# Design review of a minibinder for a Listeria booriae YopX domain protein

A tryptophan marks this site on the YopX protein domain-containing protein of Listeria booriae. It lies just beyond an isoleucine-rich strand, which follows an acidic loop.

Target sequence: MSREIIFKAKAIASMEELDDRGIKHENGWVQGDLVDGTYIVNGVLEVNDEHIIIAMWCPIDPKTVSQYTTLPDQNGKRIWDGDIVRIDNLEVFNLTSNYNDTPVTGSCISEVEIIEGKTYVWLMPVINGRIIRYGARVLLKGASKYIRQSGVATGSVEVIGNIHDNPELLSRGVAE

The starting design has 63 residues, and it pairs a short strand with that target strand while laying a helix alongside.

Starting binder sequence: PARFIDLSPEDQQEVAVFLAAEMIRNDLDLSKFQDGGRLILVFDQIPEDLRRANDEFVAAKAQ

Here is the predicted structure of the unmutated complex.
């Protein structure tokens, strides 16, 4: 159970310095246990009566701290708090037609948020360049299955960035 | 009395994190315990009150 509480954050050190120290990272991001909001620490390499060796400790930027949602995207990539995801193949009704029972396919780009231990996205599909104003906040788990109250969706979820590295994706997400 | 070495790997990780956090909160310079990206927490070099707090945490985990 505690193994699902994992954080990532951007290291203070440069990627070159991280490499020189032998610290595993992904483009300057490190993962592990969060200590005092300022360090990420992981791995116990050795224990005896004289010492403990921790495999990695790394100062990080507190503003970038991101908790693991315990959910993967469609490609198996871990989804973190603050990630930006694209949700495709959303079936939505055309709200401008009295007789449009046939759903149309839309997509949306949304930030992932952990609120009170649950992971959410805001579904606001774009269809033919038009935003559907009556979107809903939904649990990310099963978001690819949400179309309507009846609940079966063909959408897919893909991580495309995060708010720290790619904040522009949210301002551009509906322009296409 | 329970020893750190007798804990599960998961509990050992939690205790190590606890000890590092307590050292930071007490303004200890962790760079003195650093070797590259590793942190080497030598018990004789840690103040006795922090060692005692760590021992109590270990005992709680062993139950």
């Amino acid at each position: 159970m505690s193994r699902e509480i994992i954080f990532k954050a951007k290291a203070i050190a440069s990627m070159e310095e991280l490499d020189d120290r032998g610290i595993k990272h992904e483009n300057g991001w490190v993962q592990g246990d969060l200590v005092d909001g300022t360090y990420i620490v992981n791995g116990v390499l050795e224990v005896n009566d004289e010492h403990i060796i921790i495999a990695m400790w790394c100062p990080i930027d507190p503003k970038t701290v991101s908790q693991y949602t315990t959910l993967p995207d469609q490609n198996g990539k871990r989804i973190w708090d603050g990630d930006i995801v694209r949700i495709d193949n959303l079936e939505v009704f055309n709200l401008t037609s009295n007789y449009n029972d046939t759903p149309v396919t839309g997509s949306c780009i949304s930030e992932v948020e952990i609120i009170e231990g649950k992971t959410y996205v805001w579904l606001m599909p774009v269809i033919n360049g038009r935003i559907i104003r009556y979107g809903a906040r939904v649990l990310l788990k099963g978001a690819s299955k949400y179309i309507r109250q009846s609940g079966v969706a063909t959408g897919s979820v893909e991580v495309i960035g995060n708010i720290h590295d790619n904040p522009e994706l949210l301002s551009r997400g509906v322009a296409e | 009395p329970a020893r750190f070495i007798d804990l599960s790997p998961e509990d050992q990780q939690e205790v190590a994190v606890f000890l590092a956090a307590e050292m930071i909160r007490n303004d200890l310079d962790l760079s003195k315990f650093q070797d590259g990206g590793r942190l080497i927490l030598v018990f004789d070099q840690i103040p006795e009150d922090l060692r005692r707090a760590n021992d109590e945490f270990v005992a709680a985990k062993a139950q």

All structures and binding effects here are inferred by computation, and none has been measured. Replacements are always in the binder, and the parent is the best design at the time of each trial.

1. With tryptophan in place of both Gln34 and Arg38, the binder is predicted to bind more weakly than the parent. In the parent, these loop residues rest on the target, Gln34 on Trp57 and Arg38 on Leu45, Ile53 and Ala55. Two large rings may crowd the loop, but the variant has no reliable bound model to show this.

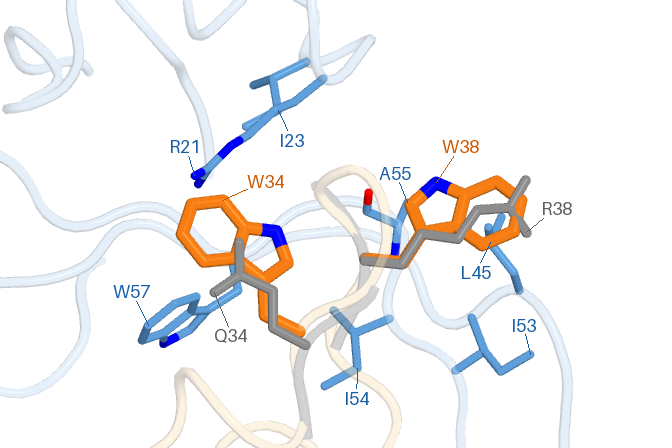
Tryptophan in place of Gln34 and Arg38 near target Leu45, Ile53 and Trp57, with old side chains gray, new ones orange and target residues blue. Only one of the repeated predictions is pictured each time, with dashes for its possible hydrogen bonds; the description keeps to bonds found in a majority of the models.

2. Glycine in place of Glu10, with leucine in place of Asp11, makes predicted binding little different. Glu10 touches target Arg3 and forms a backbone hydrogen bond with it, while Asp11 only grazes it. Neither new residue keeps a steady contact, so these helix contacts appear dispensable.

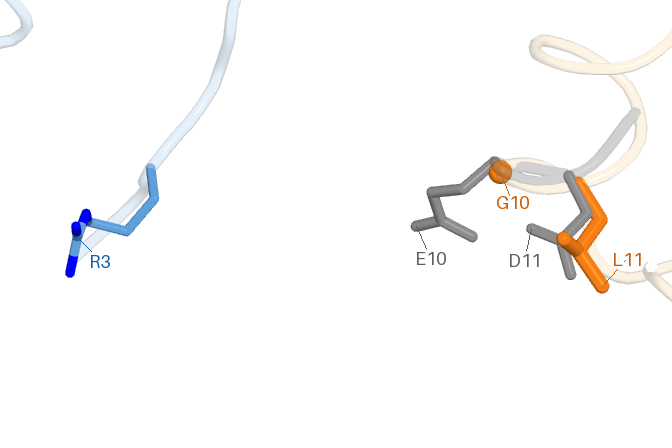
Glycine in place of Glu10 and leucine in place of Asp11, beside target Arg3.

3. With tyrosine in place of Gln34 and lysine in place of Phe43, the computed affinity is lower. Gln34 normally meets target Trp57, and Phe43 lies across target Asp49 through Ile52. Lysine may cover that surface less well than a ring, but the variant cannot be placed with confidence, and either replacement could be responsible.

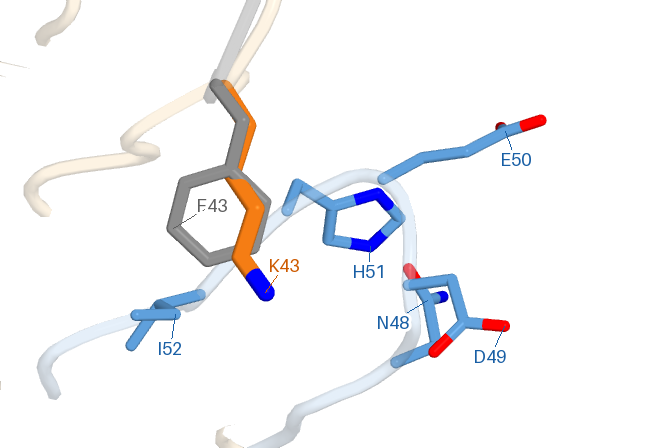
Lysine in place of Phe43, beside target Asn48 through Ile52.

4. Applied to the parent, asparagine in place of Glu10 and isoleucine in place of Arg38 disfavor modelled binding. The bound arrangement is uncertain. Since Glu10 gives up target Arg3 harmlessly in trial 2, suspicion falls on position 38, where a branched side chain may fit poorly against target Leu45, Ile53 and Ala55.

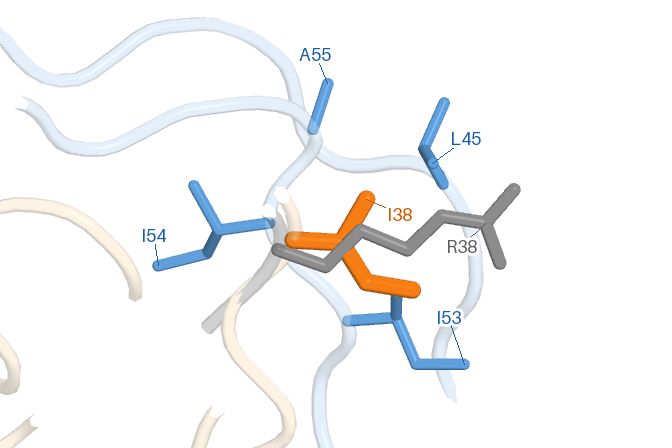
Isoleucine in place of Arg38, near target Leu45, Ile53 and Ala55.

5. Threonine in place of the binder's Arg3 keeps predicted affinity essentially unchanged. Neither side chain holds a steady target contact from this loop position, which plausibly explains the indifference.

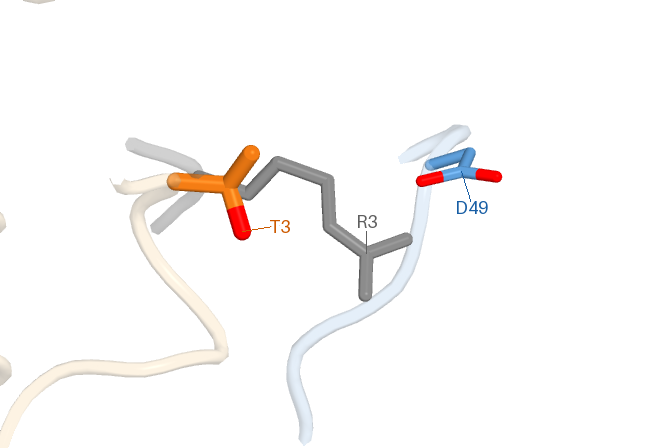
Threonine in place of binder Arg3, with target Asp49.

6. If aspartate is introduced in place of Phe4 and arginine in place of Leu39, the prediction is impaired binding. Phe4 covers target Val47 and Ile52, while Leu39, on the strand, pairs its backbone with target Ile54 and nestles against that residue and Trp57. Charges may be costly on these nonpolar surfaces, though no dependable complex emerges and the two effects cannot be separated.

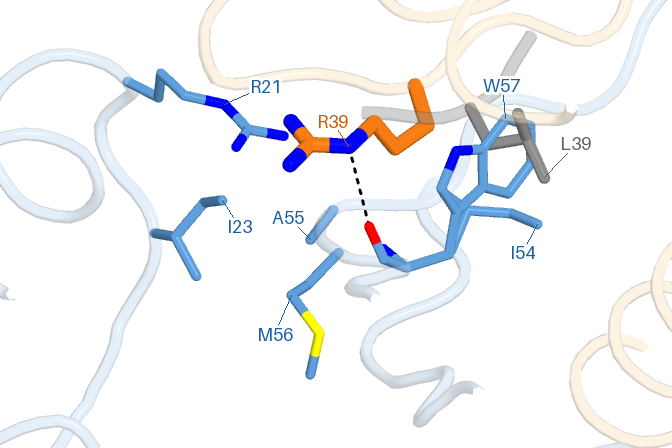
Arginine in place of Leu39, near target Ile54 and Trp57.

7. With histidine in place of Gln13 and lysine in place of Val42, the binder is expected to bind about as strongly as the parent. Histidine reproduces glutamine's hydrogen bond to target Asp33 and its contact with target Val44. Strand position 42 only brushes target Glu50 and His51 with either residue.

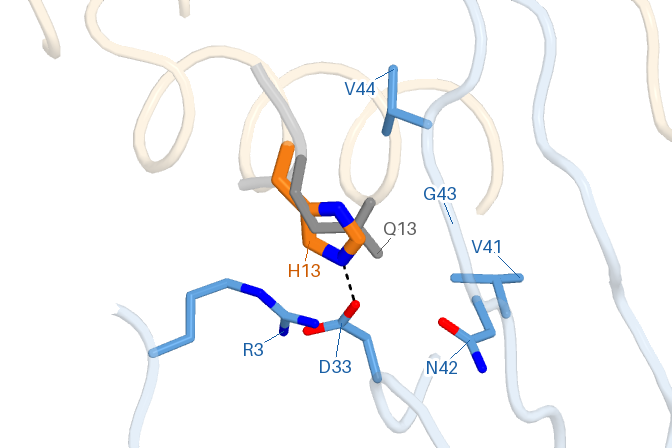
Histidine in place of Gln13, near target Asp33 and Val44.

8. Methionine in place of Gln34, with alanine in place of Gly36, makes computed binding weaker. In the parent, Gln34 leans on target Trp57 and Gly36 skims target Arg21. The loop may need glycine's backbone freedom, but the variant's placement is unresolved and methionine may share the blame.

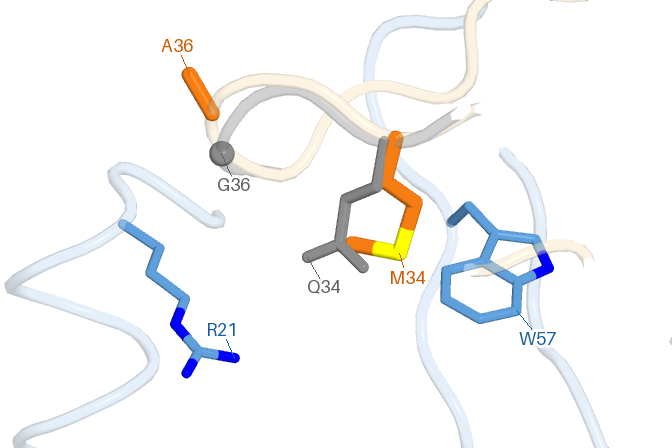
Methionine in place of Gln34 and alanine in place of Gly36, near target Arg21 and Trp57.

9. With valine in place of Ile24 and glutamine in place of Gly37, the predicted affinity is much higher. Val24 keeps the helix's contacts with target Asp36 and Tyr39. Gln37 retains the backbone hydrogen bond to target Trp57 but drops the one to target Arg21. Elsewhere, binder Ala20, Leu30 and Ser31 gain contacts with target Val35, Tyr39 and Trp57, respectively, suggesting that the binder settles more snugly. This variant becomes the parent.

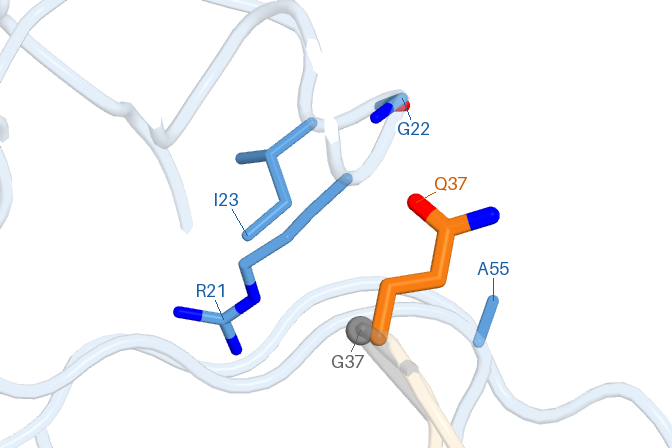
Glutamine in place of Gly37, near target Arg21, Ile23 and Ala55.

10. Applied to the new parent, glycine in place of Gln37 strongly disfavors modelled binding. The backbone bond to target Arg21 returns and binder Val17 reaches target Val41, but binder Ala20, Leu30 and Ile40 lose target Val35, Tyr39 and His51, respectively. Glutamine therefore matters in this parent, perhaps through how the whole binder sits, and it stays.

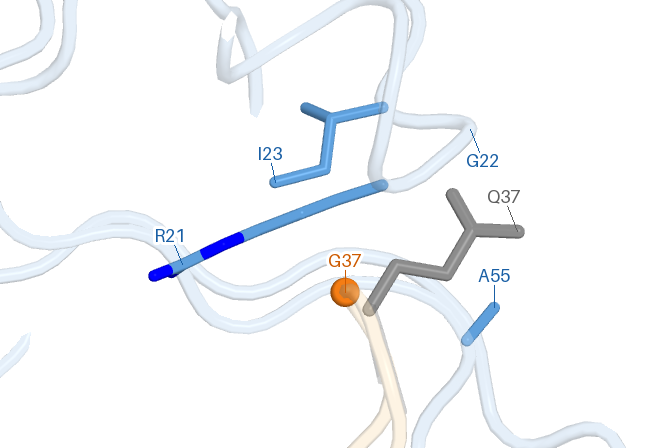
Glycine in place of Gln37, near target Arg21, Ile23 and Ala55.

11. Valine in place of Gly36 sharply lowers predicted affinity. Glycine makes only glancing contact with target Arg21 and Trp57, and the variant yields no trustworthy complex, so contacts do not explain the loss. Together with trial 8, it suggests a loop conformation that tolerates a side chain poorly here.

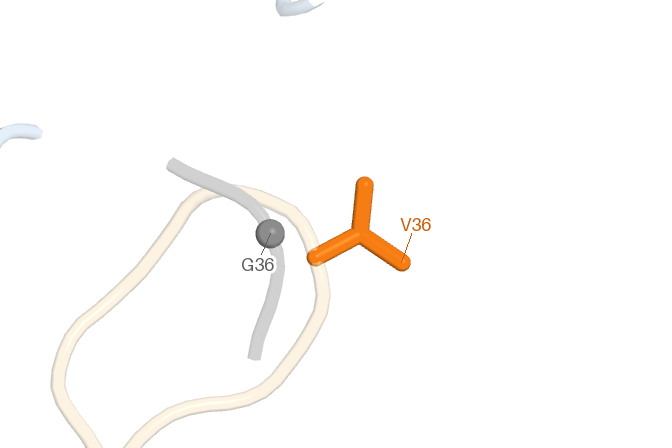
Valine in place of Gly36, with no target residue near enough to draw.

12. If tyrosine is introduced in place of Phe43, the prediction is no appreciable change in binding. Tyrosine keeps the backbone bond to target Glu50 and still lies against target Glu50 and Ile52, though no longer Asp49 or His51. Either aromatic ring seems adequate.

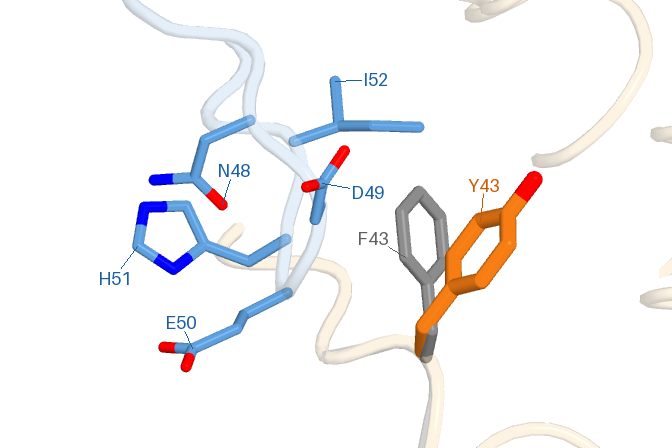
Tyrosine in place of Phe43, beside target Asn48 through Ile52.

13. With alanine in place of Glu10, the binder is predicted to bind about as strongly as the parent. A hydrogen bond to target Ser2 and contact with target Arg3 disappear, again suggesting that this side chain contributes little.

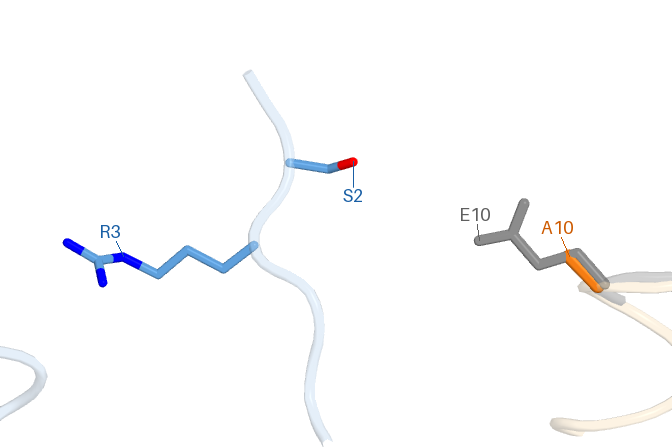
Alanine in place of Glu10, beside target Ser2 and Arg3.

14. Arginine in place of Phe4 makes computed binding stronger. Arginine stays against target Val47 but loses target Ile52, so the contacts alone do not explain the gain. Attraction to the nearby acidic loop is plausible, and would fit the poorer result for the aspartate-bearing variant in trial 6. Arg4 is carried forward.

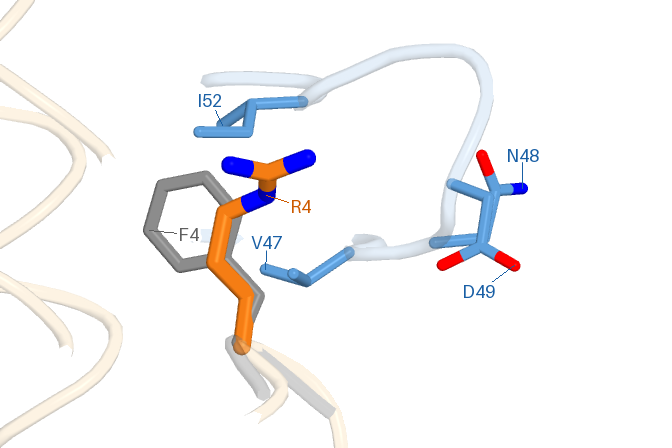
Arginine in place of Phe4, near target Val47, Asp49 and Ile52.

15. With aspartate in place of Glu14 and glycine in place of Gln37, the predicted affinity is higher. Glu14 has no steady contact, whereas the shorter Asp14 forms a salt bridge from the helix to target Arg3. Gly37 regains its backbone bond to target Arg21, binder Arg4 reaches target Ile52, and binder Gln13 meets target Arg3. Because glycine alone is harmful in trial 10, aspartate is the likelier source of the gain, although the parent now also carries Arg4. Both replacements enter the parent.

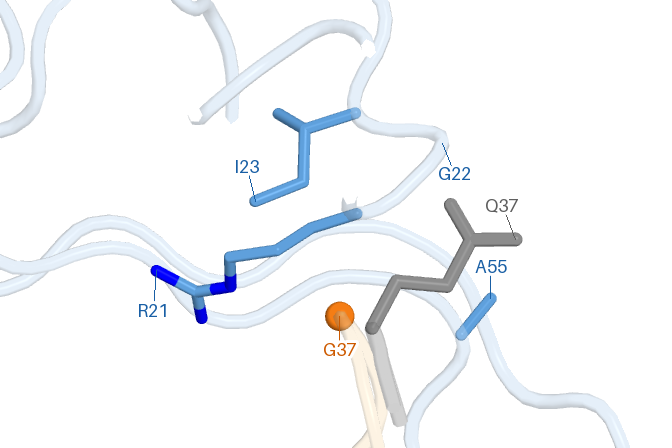
Glycine in place of Gln37, with target Arg21, Gly22, Ile23 and Ala55.

16. Applied to this parent, alanine in place of Gly37 and tyrosine in place of Phe43 are roughly neutral for modelled binding. Both keep the existing contacts, with Ala37 also touching target Ile23 and Tyr43 hydrogen bonding to the backbone of target Asn48. Binder Gln34 gains a hydrogen bond to target Arg21, and binder Arg38 contacts target Ile53. The extra contacts bring no evident benefit, and the parent stands.

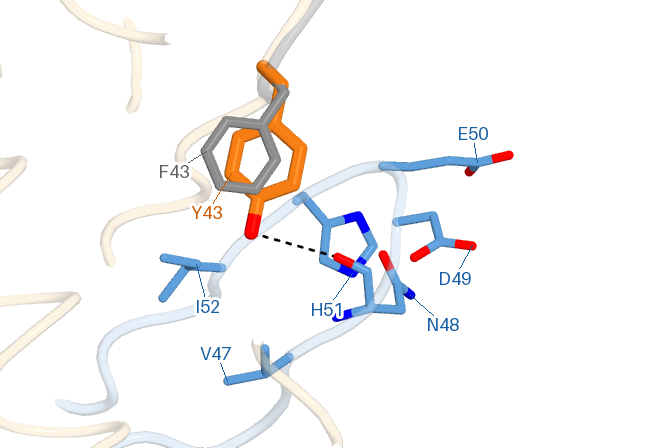
Tyrosine in place of Phe43, beside target Val47 through Ile52.

17. Arginine in place of Gln13, with serine in place of Val15, greatly lowers predicted affinity. Arg13 still touches target Val44, but loses the hydrogen bond to target Asp33 and brings positive charge close to target Arg3. Ser15 gives up a faint contact with target Ile52, and binder Leu30 leaves target Tyr39. New contacts from binder Arg3, Ile5 and Ala16 to target Asp49, Asn48 and Ile52 do not compensate. Repulsion and the lost bond are likely causes, though serine's share is untested.

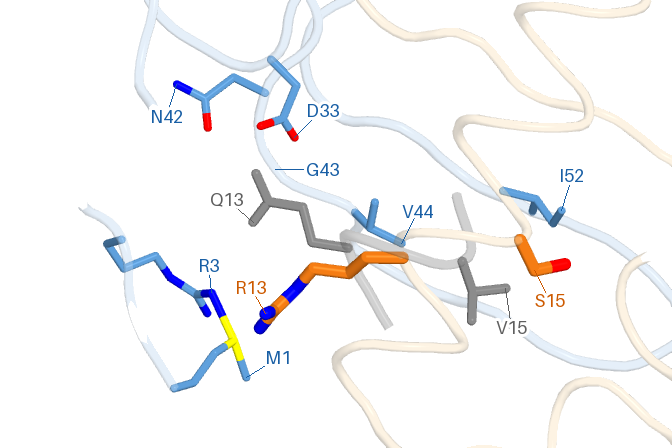
Arginine in place of Gln13 and serine in place of Val15, near target Arg3, Asp33, Val44 and Ile52.

The best design overall comes from trial 15 and differs from the start at Arg4, Asp14 and Val24. It is predicted to bind far better than the start, and its confidently modelled interface includes a salt bridge from binder Arg4 to target Asp49.

Final binder sequence: PARRIDLSPEDQQDVAVFLAAEMVRNDLDLSKFQDGGRLILVFDQIPEDLRRANDEFVAAKAQ

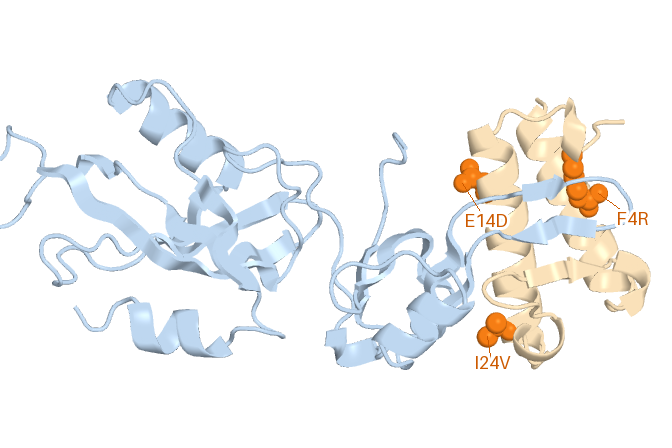
The final complex, with the target pale blue, the binder pale orange and side chains that differ from the start as orange spheres.

The predictions favor a binder whose Leu39 and Leu41 pair with target Ile54 and Ile52, followed by an aromatic residue at position 43. Around this nonpolar core, they favor complementary charges: arginine at binder position 4 near target Asp49, and probably aspartate at 14 near target Arg3. Binder position 13 suits glutamine or histidine, which hydrogen bond to target Asp33, and valine at 24 maintains contact with target Asp36 and Tyr39.

In the binder loop beside target Trp57, the predictions favor keeping Gly36, while the preference at 37 depends on the surrounding sequence. Gln34 and Arg38 are prudent to retain, although they are only replaced in paired edits. Binder positions 3, 10, 11 and 42 tolerate the replacements tried. The models argue against a bulky residue at 36 and, less directly, against positive charge at 13, 39 or 43.